# Minibinder mutations against UPF0122 protein KHQ82_09675

The target is UPF0122 protein KHQ82_09675 from the Terrabacteria group.

Target sequence: MIEKTDKIINLFDFYQNLLTEKQQNYIKSYYEDDLSLSEVAEKFEVSRNAVHDNLKRVESMLNDYEDKLKLLEKHKKKIELLGELRKVISEEYEGILFDLEEL

Starting binder: SSSSSSSLEAELERAIRLLIEIFAIISEYGLPDPRQRARGRRRLVRFGRELLARFRALAERESAESSRRSAQRVIASLARAIISILRRRR

Modelled complex:
Amino acid sequence: MIEKTDKIINLFDFYQNLLTEKQQNYIKSYYEDDLSLSEVAEKFEVSRNAVHDNLKRVESMLNDYEDKLKLLEKHKKKIELLGELRKVISEEYEGILFDLEEL
Amino acid sequence: SSSSSSSLEAELERAIRLLIEIFAIISEYGLPDPRQRARGRRRLVRFGRELLARFRALAERESAESSRRSAQRVIASLARAIISILRRRR
Repeated sequence: MIEKTDKIINLFDFYQNLLTEKQQNYIKSYYEDDLSLSEVAEKFEVSRNAVHDNLKRVESMLNDYEDKLKLLEKHKKKIELLGELRKVISEEYEGILFDLEEL
Repeated sequence: SSSSSSSLEAELERAIRLLIEIFAIISEYGLPDPRQRARGRRRLVRFGRELLARFRALAERESAESSRRSAQRVIASLARAIISILRRRR
């Protein structure tokens, strides 16, 4: 079965523009709207098995994009490093860290 | 006390390394040209070394509180340099 995980939602945030509109709508319906496979199937007028297969294919595509591009991994690393800096910087310089984060 | 400044210096050196690594991550998107990225990194490494050398010289004559403020200025100066490099031509 397909588990609803934060990882797929995060990957979708980075890579959704590389997916077709139909593929985006599958992910949005299942993960963001929290519809069951049966509810997605009814919405798109397809079988539950077709929804399952399409979601698995899109999840595989998102993981493949991350394996090659690593946008989520790099974002997490940047946030981690800024967190370490925040431990040693005084409050008066927090604005500079916000500027770095937004780049 | 003179020995406490070596702990602050180690913390500052770590902060400088963190900033250079942050530049490396951000520059992959903000400076598409690998030569621009390498030049930017070399400039930041050089600037960080100059700032650290100045910090060491001052720390021998300053109180612990003044040295902490000086370390904060080093971090801020290097961070501003990173932002300046990445915001140029944007």

Every structure and binding outcome here comes from computation, not experiment.

## Step 1: I22W, I25D, I83F

In binder helix 1, I22 rests on target L81 and L82, and I25 on target K77 and K78. I83, in helix 3, meets target D99 and L100. Swapped into the starting design, these mutations severely impair predicted binding. No reliable complex emerges, so the starting design remains the running best. The aromatic rings may crowd sites fitted to isoleucine, while aspartate removes a nonpolar contact.

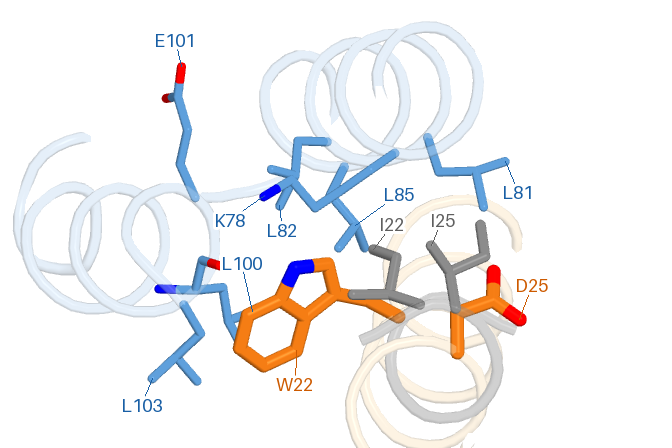
I22W and I25D overlaid on the earlier pose near target K78, L81, L82 and L85, with old side chains gray, new ones orange and target residues blue. Dashes in these pictures mark polar contacts in a single prediction; the text counts only contacts that most of the models share.

## Step 2: Y29V, I82T, I83L

Binder Y29, in helix 1, has no stable partner, while I82 and I83 in helix 3 share target L100. When these mutations are introduced, predicted binding improves, and the variant becomes the running best. V29 grazes target L71 and K74, T82 keeps L100, and L83 adds I96 to D99 and L100. Binder I75 also gains target I89. Leucine's shape may fit this patch better, though no mutation is tested alone.

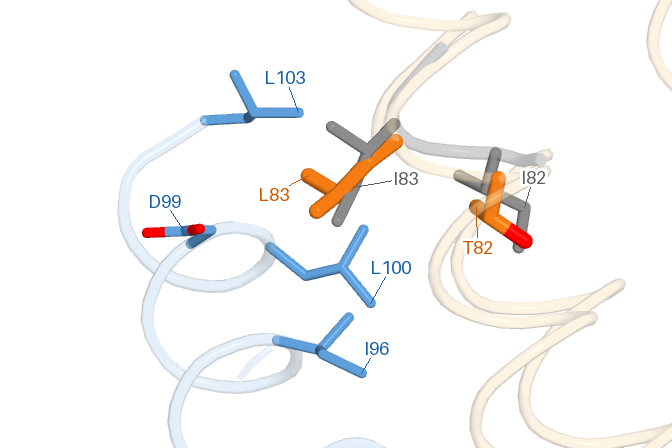
I83L and I82T with target I96, D99, L100 and L103.

## Step 3: R14Y, L18G, R80H

Binder R14 forms a salt bridge with target E84, L18 covers target L81, E84 and L85, and R80 leans on target I96. The variant's predicted affinity falls sharply, and its placement is uncertain. Tyrosine cannot replace the charge, and glycine probably both leaves a hydrophobic gap and loosens helix 1.

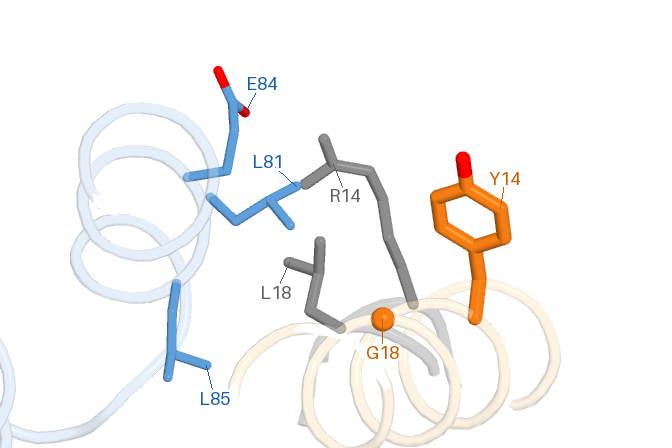
L18G and R14Y with target L81, E84 and L85.

## Step 4: A15G, V45A, A76G

Binder A15 brushes target L85 and V88, V45 in helix 2 has no lasting target contact, and A76 sits against target Y93. Upon mutation, the modelled complex forms about as readily, and the running best stays. Both glycines make light contacts. Binder R87 gains packing against target D99, while Q72 loses Y93 and T82 loses L100. The removed methyl groups appear to contribute little.

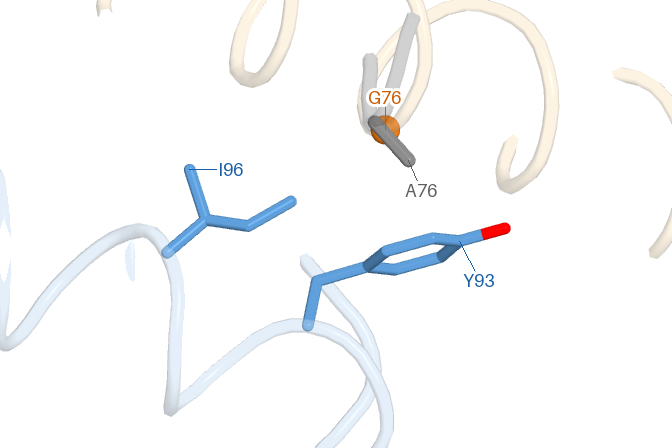
A76G with target Y93 and I96.

## Step 5: L18K, A76G, L83A

Binder L18 and L83 lie on the target's L81/L85 and I96/L100 patches, and A76 on target Y93. Swapped into the running best, the mutations greatly impair predicted binding. K18 keeps target E84 and L85 but loses L81, G76 and A83 hold no stable contact, and binder R14's salt bridge disappears. Since A76G was tolerated in step 4, losing the two leucines is the likelier cause.

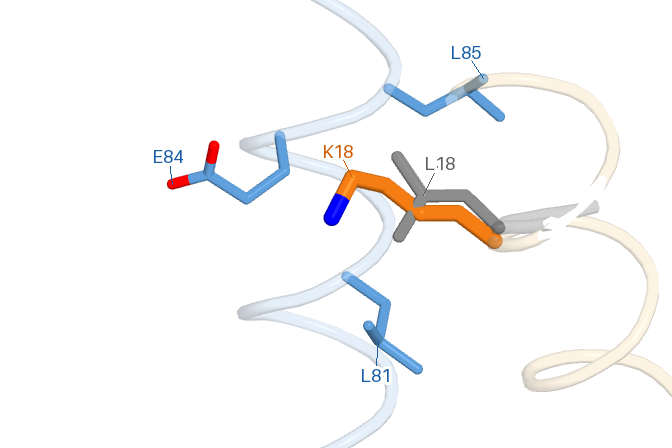
L18K with target L81, E84 and L85.

## Step 6: R14K, Q72R, I75L

Binder R14 pairs with target E84, and I75 contacts target I89. Binder Q72 hydrogen-bonds to the backbone of target V88 and S90 and lies against I89, S90 and Y93. With these mutations introduced, predicted binding is much weaker. K14 preserves the salt bridge, but R72 merely rests on S90, L75 only skims V88 and I89, and binder T82 loses target L100. The missing backbone hydrogen bonds are a plausible explanation.

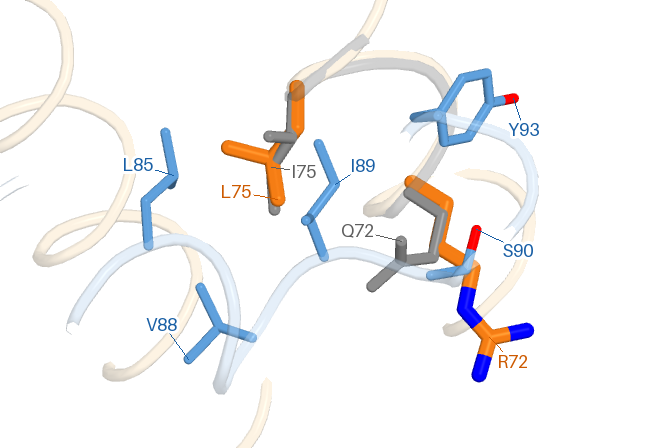
Q72R and I75L with target L85, V88, I89, S90 and Y93.

## Step 7: I25M, E28D, I75V

Binder I25 lies along target K74 and K77, E28 forms a salt bridge with K74, and I75 touches target I89. The variant's predicted affinity decreases. D28 and V75 keep their partners, while M25 retains only K77. Binder L83 gains target L103, and Q72 loses Y93. Shorter side chains at 28 and 75 may fit less snugly, but the contacts give no clear cause.

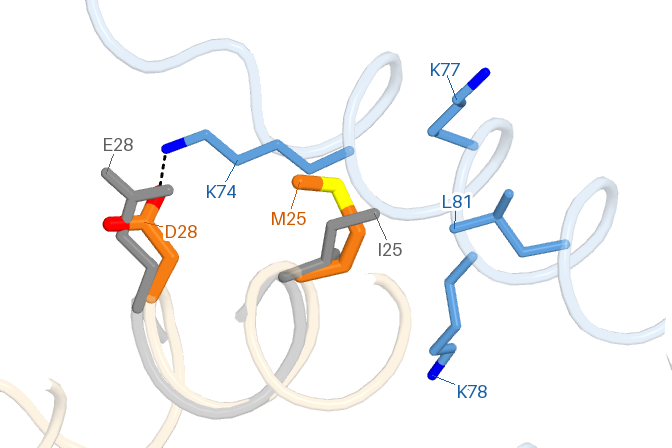
I25M and E28D with target K74, K77, K78 and L81.

## Step 8: R14Q, A15E, I22T

These helix 1 residues face a target helix: R14 at E84, A15 lightly at L85 and V88, and I22 at L81 and L82. Upon mutation, the complex is predicted to form far less readily, with no dependable arrangement. The mutations remove a salt bridge and bring polar groups up to target leucines, either of which could be costly.

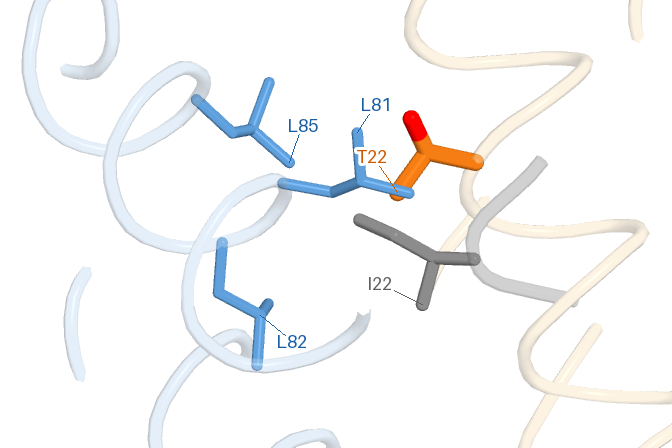
I22T overlaid on the earlier pose, with target L81, L82 and L85.

## Step 9: L18I, R80F, R87Q

Binder L18 covers target L81, E84 and L85, R80 meets target I96, and R87 pairs with target D99. Swapped into the running best, the mutations scarcely alter predicted binding and are not kept. I18 holds both target leucines, F80 grazes I96, and Q87 trades the salt bridge for a faint touch on L103. Hydrophobic coverage at 18 seems sufficient, and the D99 bridge looks dispensable here.

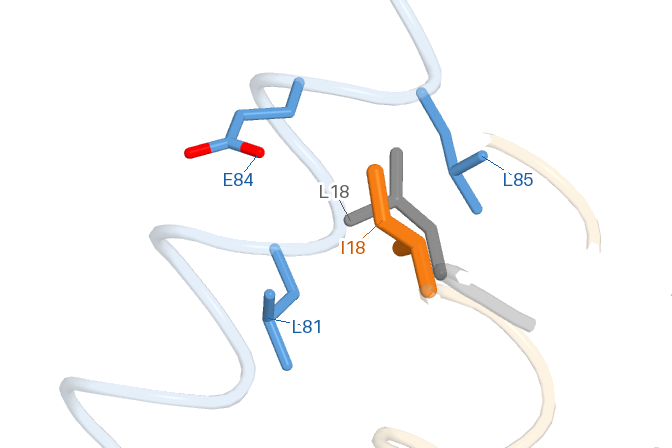
L18I with target L81, E84 and L85.

## Step 10: E28L, T82S, L83K

Binder E28 pairs with target K74, T82 touches target L100, and L83 spans target I96, D99 and L100. When the mutations are introduced, predicted binding weakens drastically, leaving no credible pose. Although lysine could pair with D99, a charge against I96 and L100 is probably unfavorable. The lost K74 bridge may add to the cost.

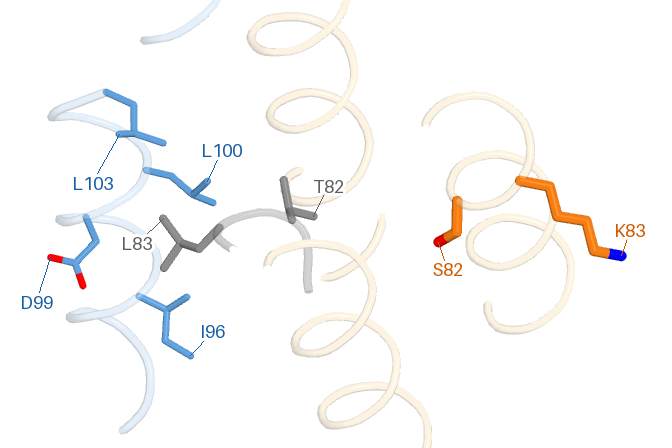
L83K and T82S overlaid on the earlier pose, with target I96, D99, L100 and L103.

## Step 11: E11L, T82L, L86D

Binder E11 rests on target V88, T82 on target L100, and L86 on target L103. The variant's predicted affinity drops steeply, and its position on the target is unresolved. Aspartate facing a leucine is the most obvious chemical mismatch, although the other mutations may contribute.

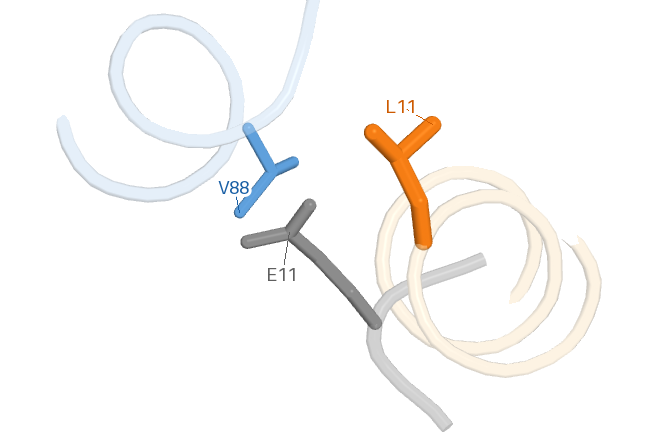
E11L with target V88.

## Step 12: E11K, E21D, L83T

Binder E11 and E21 lie against target V88 and L81, and L83 covers the target's I96/L100 patch. Upon mutation, the modelled complex forms much less readily, with no trustworthy geometry. Aspartate and threonine both offer less nonpolar surface than the residues they replace, which may uncover both hydrophobic patches.

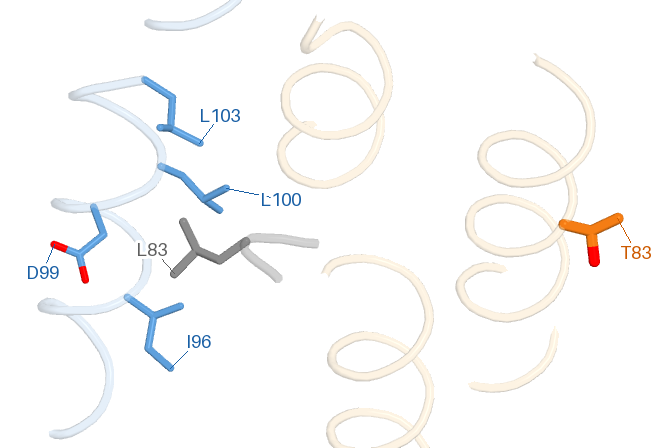
L83T overlaid on the earlier pose, with target I96, D99, L100 and L103.

## Step 13: I26K, A79K, R80K

Binder I26 contacts target K78, L100 and L103, while A79 and R80 both meet target I96. Swapped into the running best, the lysines badly impair predicted binding, and no convincing complex results. K26 would bring a like charge toward target K78, and K79 may be too long and polar for the space beside I96.

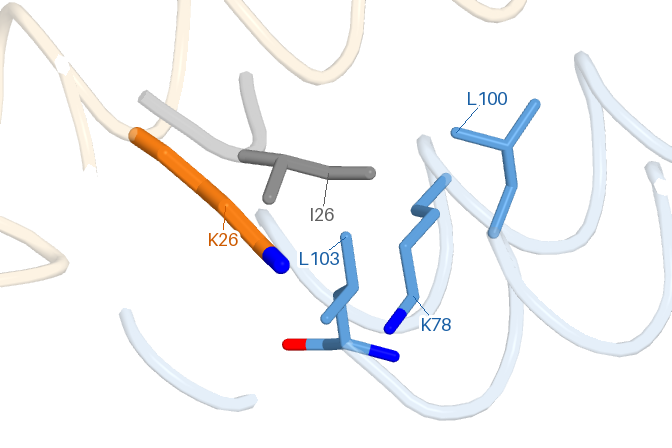
I26K overlaid on the earlier pose, with target K78, L100 and L103.

## Step 14: E11A, I25F, L83I

Binder E11 touches target V88, I25 target K74 and K77, and L83 target I96, D99 and L100. With these mutations introduced, predicted binding is weakened. F25 additionally reaches target K78 and L81, I83 adds L103, and binder I22 gains L85. However, A11 loses V88, binder R14 loses its salt bridge, and T82 loses L100. The extra packing apparently fails to offset these losses.

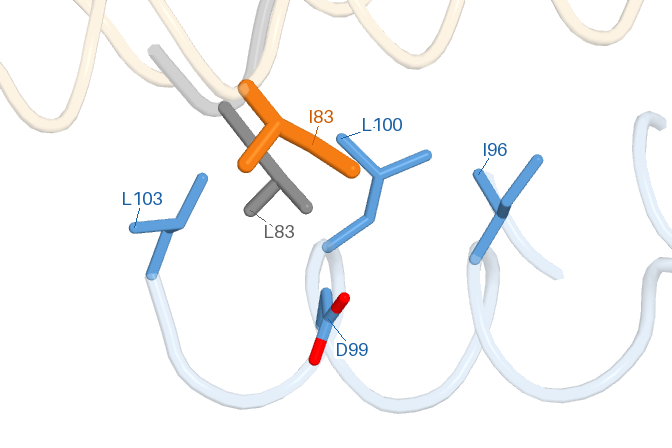
L83I with target I96, D99, L100 and L103.

## Step 15: L19W, Q72S, A79D

Binder L19 contacts target L85, Q72 hydrogen-bonds to the backbone of target V88 and S90, and A79 faces target I96. The variant's predicted affinity decreases greatly, with no well-defined binding mode. Serine is probably too short for those bonds, tryptophan may clash, and aspartate puts a charge beside I96.

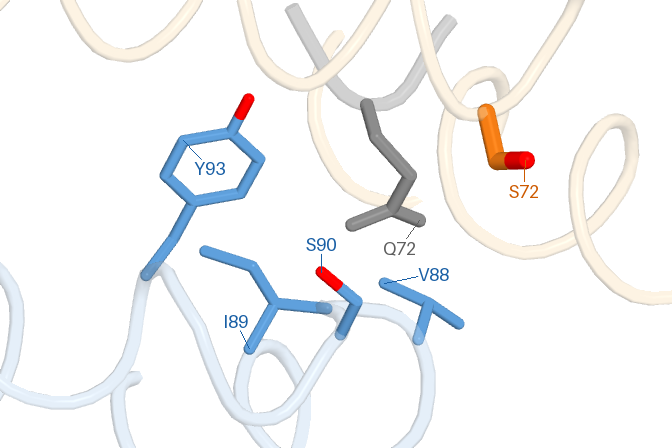
Q72S overlaid on the earlier pose, with target V88, I89, S90 and Y93.

## Step 16: L18I, R80N, L86K

Binder L18 lies on the target's L81/L85 patch, R80 on target I96, and L86 on target L103. Upon mutation, the complex is expected to form far less readily, and its structure is uncertain. Step 9 tolerated L18I and a different replacement of R80. Suspicion therefore falls on the charge at 86, as in step 11, though R80N is not cleared.

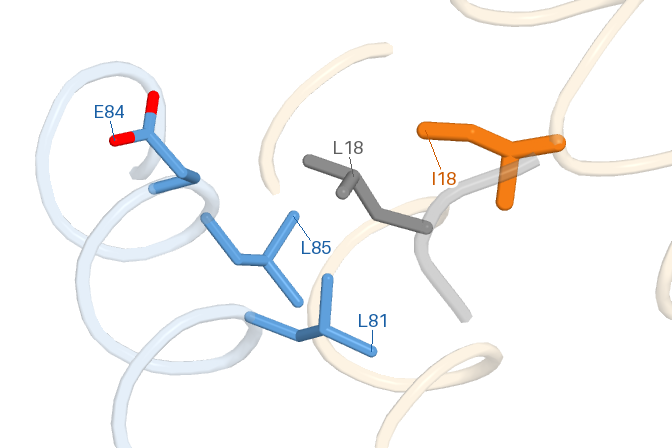
L18I overlaid on the earlier pose, with target L81, E84 and L85.

## Step 17: I25V, I26T, A76G

Binder I25 meets target K74 and K77, I26 target K78, L100 and L103, and A76 target Y93. Swapped into the running best, the mutations leave predicted binding about level and are not kept. V25 shifts to K78, T26 keeps K78 and L103, and G76 brushes Y93 and I96. Binder Q72 and T82 lose some packing, but gains by E28, V29 and L83 may compensate.

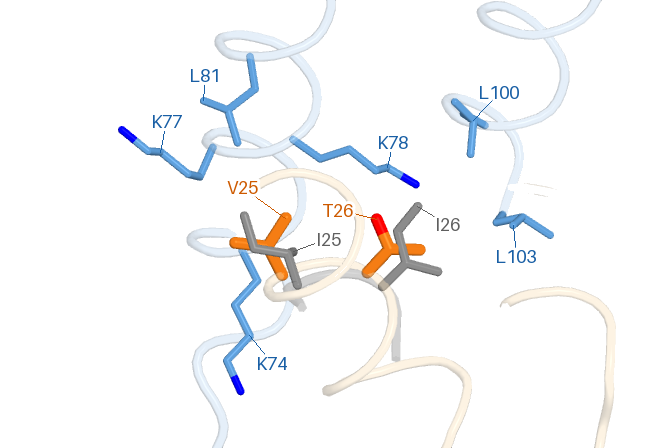
I25V and I26T with target K74, K77, K78, L81, L100 and L103.

## Step 18: I26T, G30I, V74A

Binder I26 contacts target K78, L100 and L103, whereas G30 in helix 1 and V74 in helix 3 have no stable target partner. When these mutations are introduced, predicted binding improves, giving a new running best. I30 reaches target L103, T26 only grazes K78 and L103, and A74 makes no lasting contact. Binder V29 settles against target K74, while Q72 loses Y93. The new hydrophobic contact at 30 is the likeliest contributor, though it is not isolated.

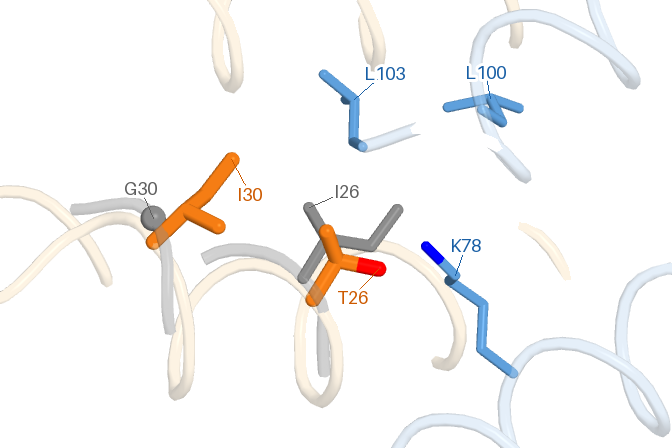
I26T and G30I with target K78, L100 and L103.

## Step 19: A15G, I20L, I25V

Binder A15 skims target L85 and V88, I20 has no stable target contact, and I25 lies on target K74 and K77. The variant's predicted affinity is roughly maintained, and the running best stays. G15 and L20 behave like their predecessors, V25 meets K77 and K78, and binder T26 sits more firmly on K78 and L103. Valine seems adequate against the nonpolar stems of these lysines.

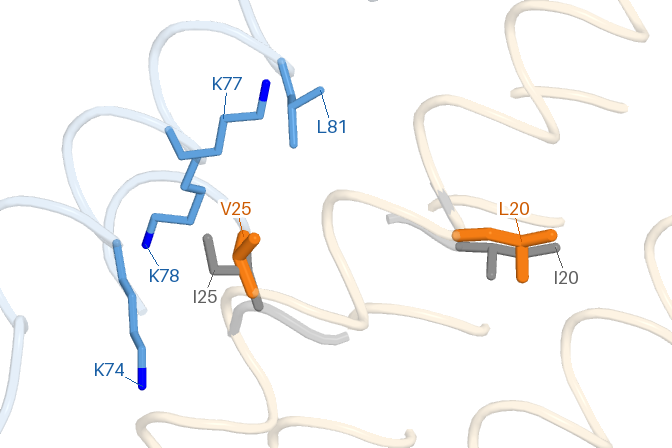
I25V and I20L with target K74, K77, K78 and L81.

## The resulting design

The best design overall comes from step 18 and carries I26T, Y29V, G30I, V74A, I82T and I83L. It is predicted to bind better than the starting design, with a confidently modelled interface.

Final binder: SSSSSSSLEAELERAIRLLIEIFAITSEVILPDPRQRARGRRRLVRFGRELLARFRALAERESAESSRRSAQRAIASLARATLSILRRRR

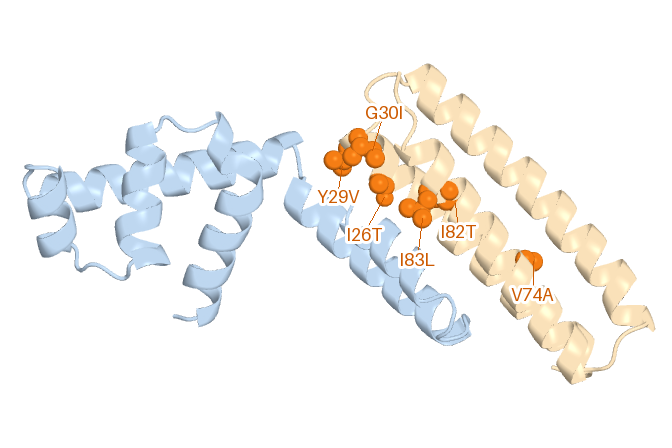
The whole final complex, with the target pale blue, the binder pale orange and side chains that differ from the start as orange spheres.

## What this target wants

The predictions favor aliphatic side chains on two hydrophobic patches. Binder 18, 19 and 22 cover target L81, L82 and L85, with leucine or isoleucine suiting 18. Leucines at binder 83 and 86 and isoleucine at 30 cover the region around target L100 and L103.

Around these patches, the predictions favor glutamine at binder 72 for the backbone of target V88 and S90, isoleucine at 75 for target I89, and salt bridges from binder R14 to target E84 and from binder E28 to target K74. Binder R87's bridge appears optional, and glycine at 15 or 76, valine at 25 and threonine at 26 or 82 are tolerated.

The predictions argue against charges at binder 18, 26, 79, 83 or 86, much smaller residues at 18 or 83, and tryptophan at 19 or 22. Because every mutation was tested alongside others, these preferences remain inferences.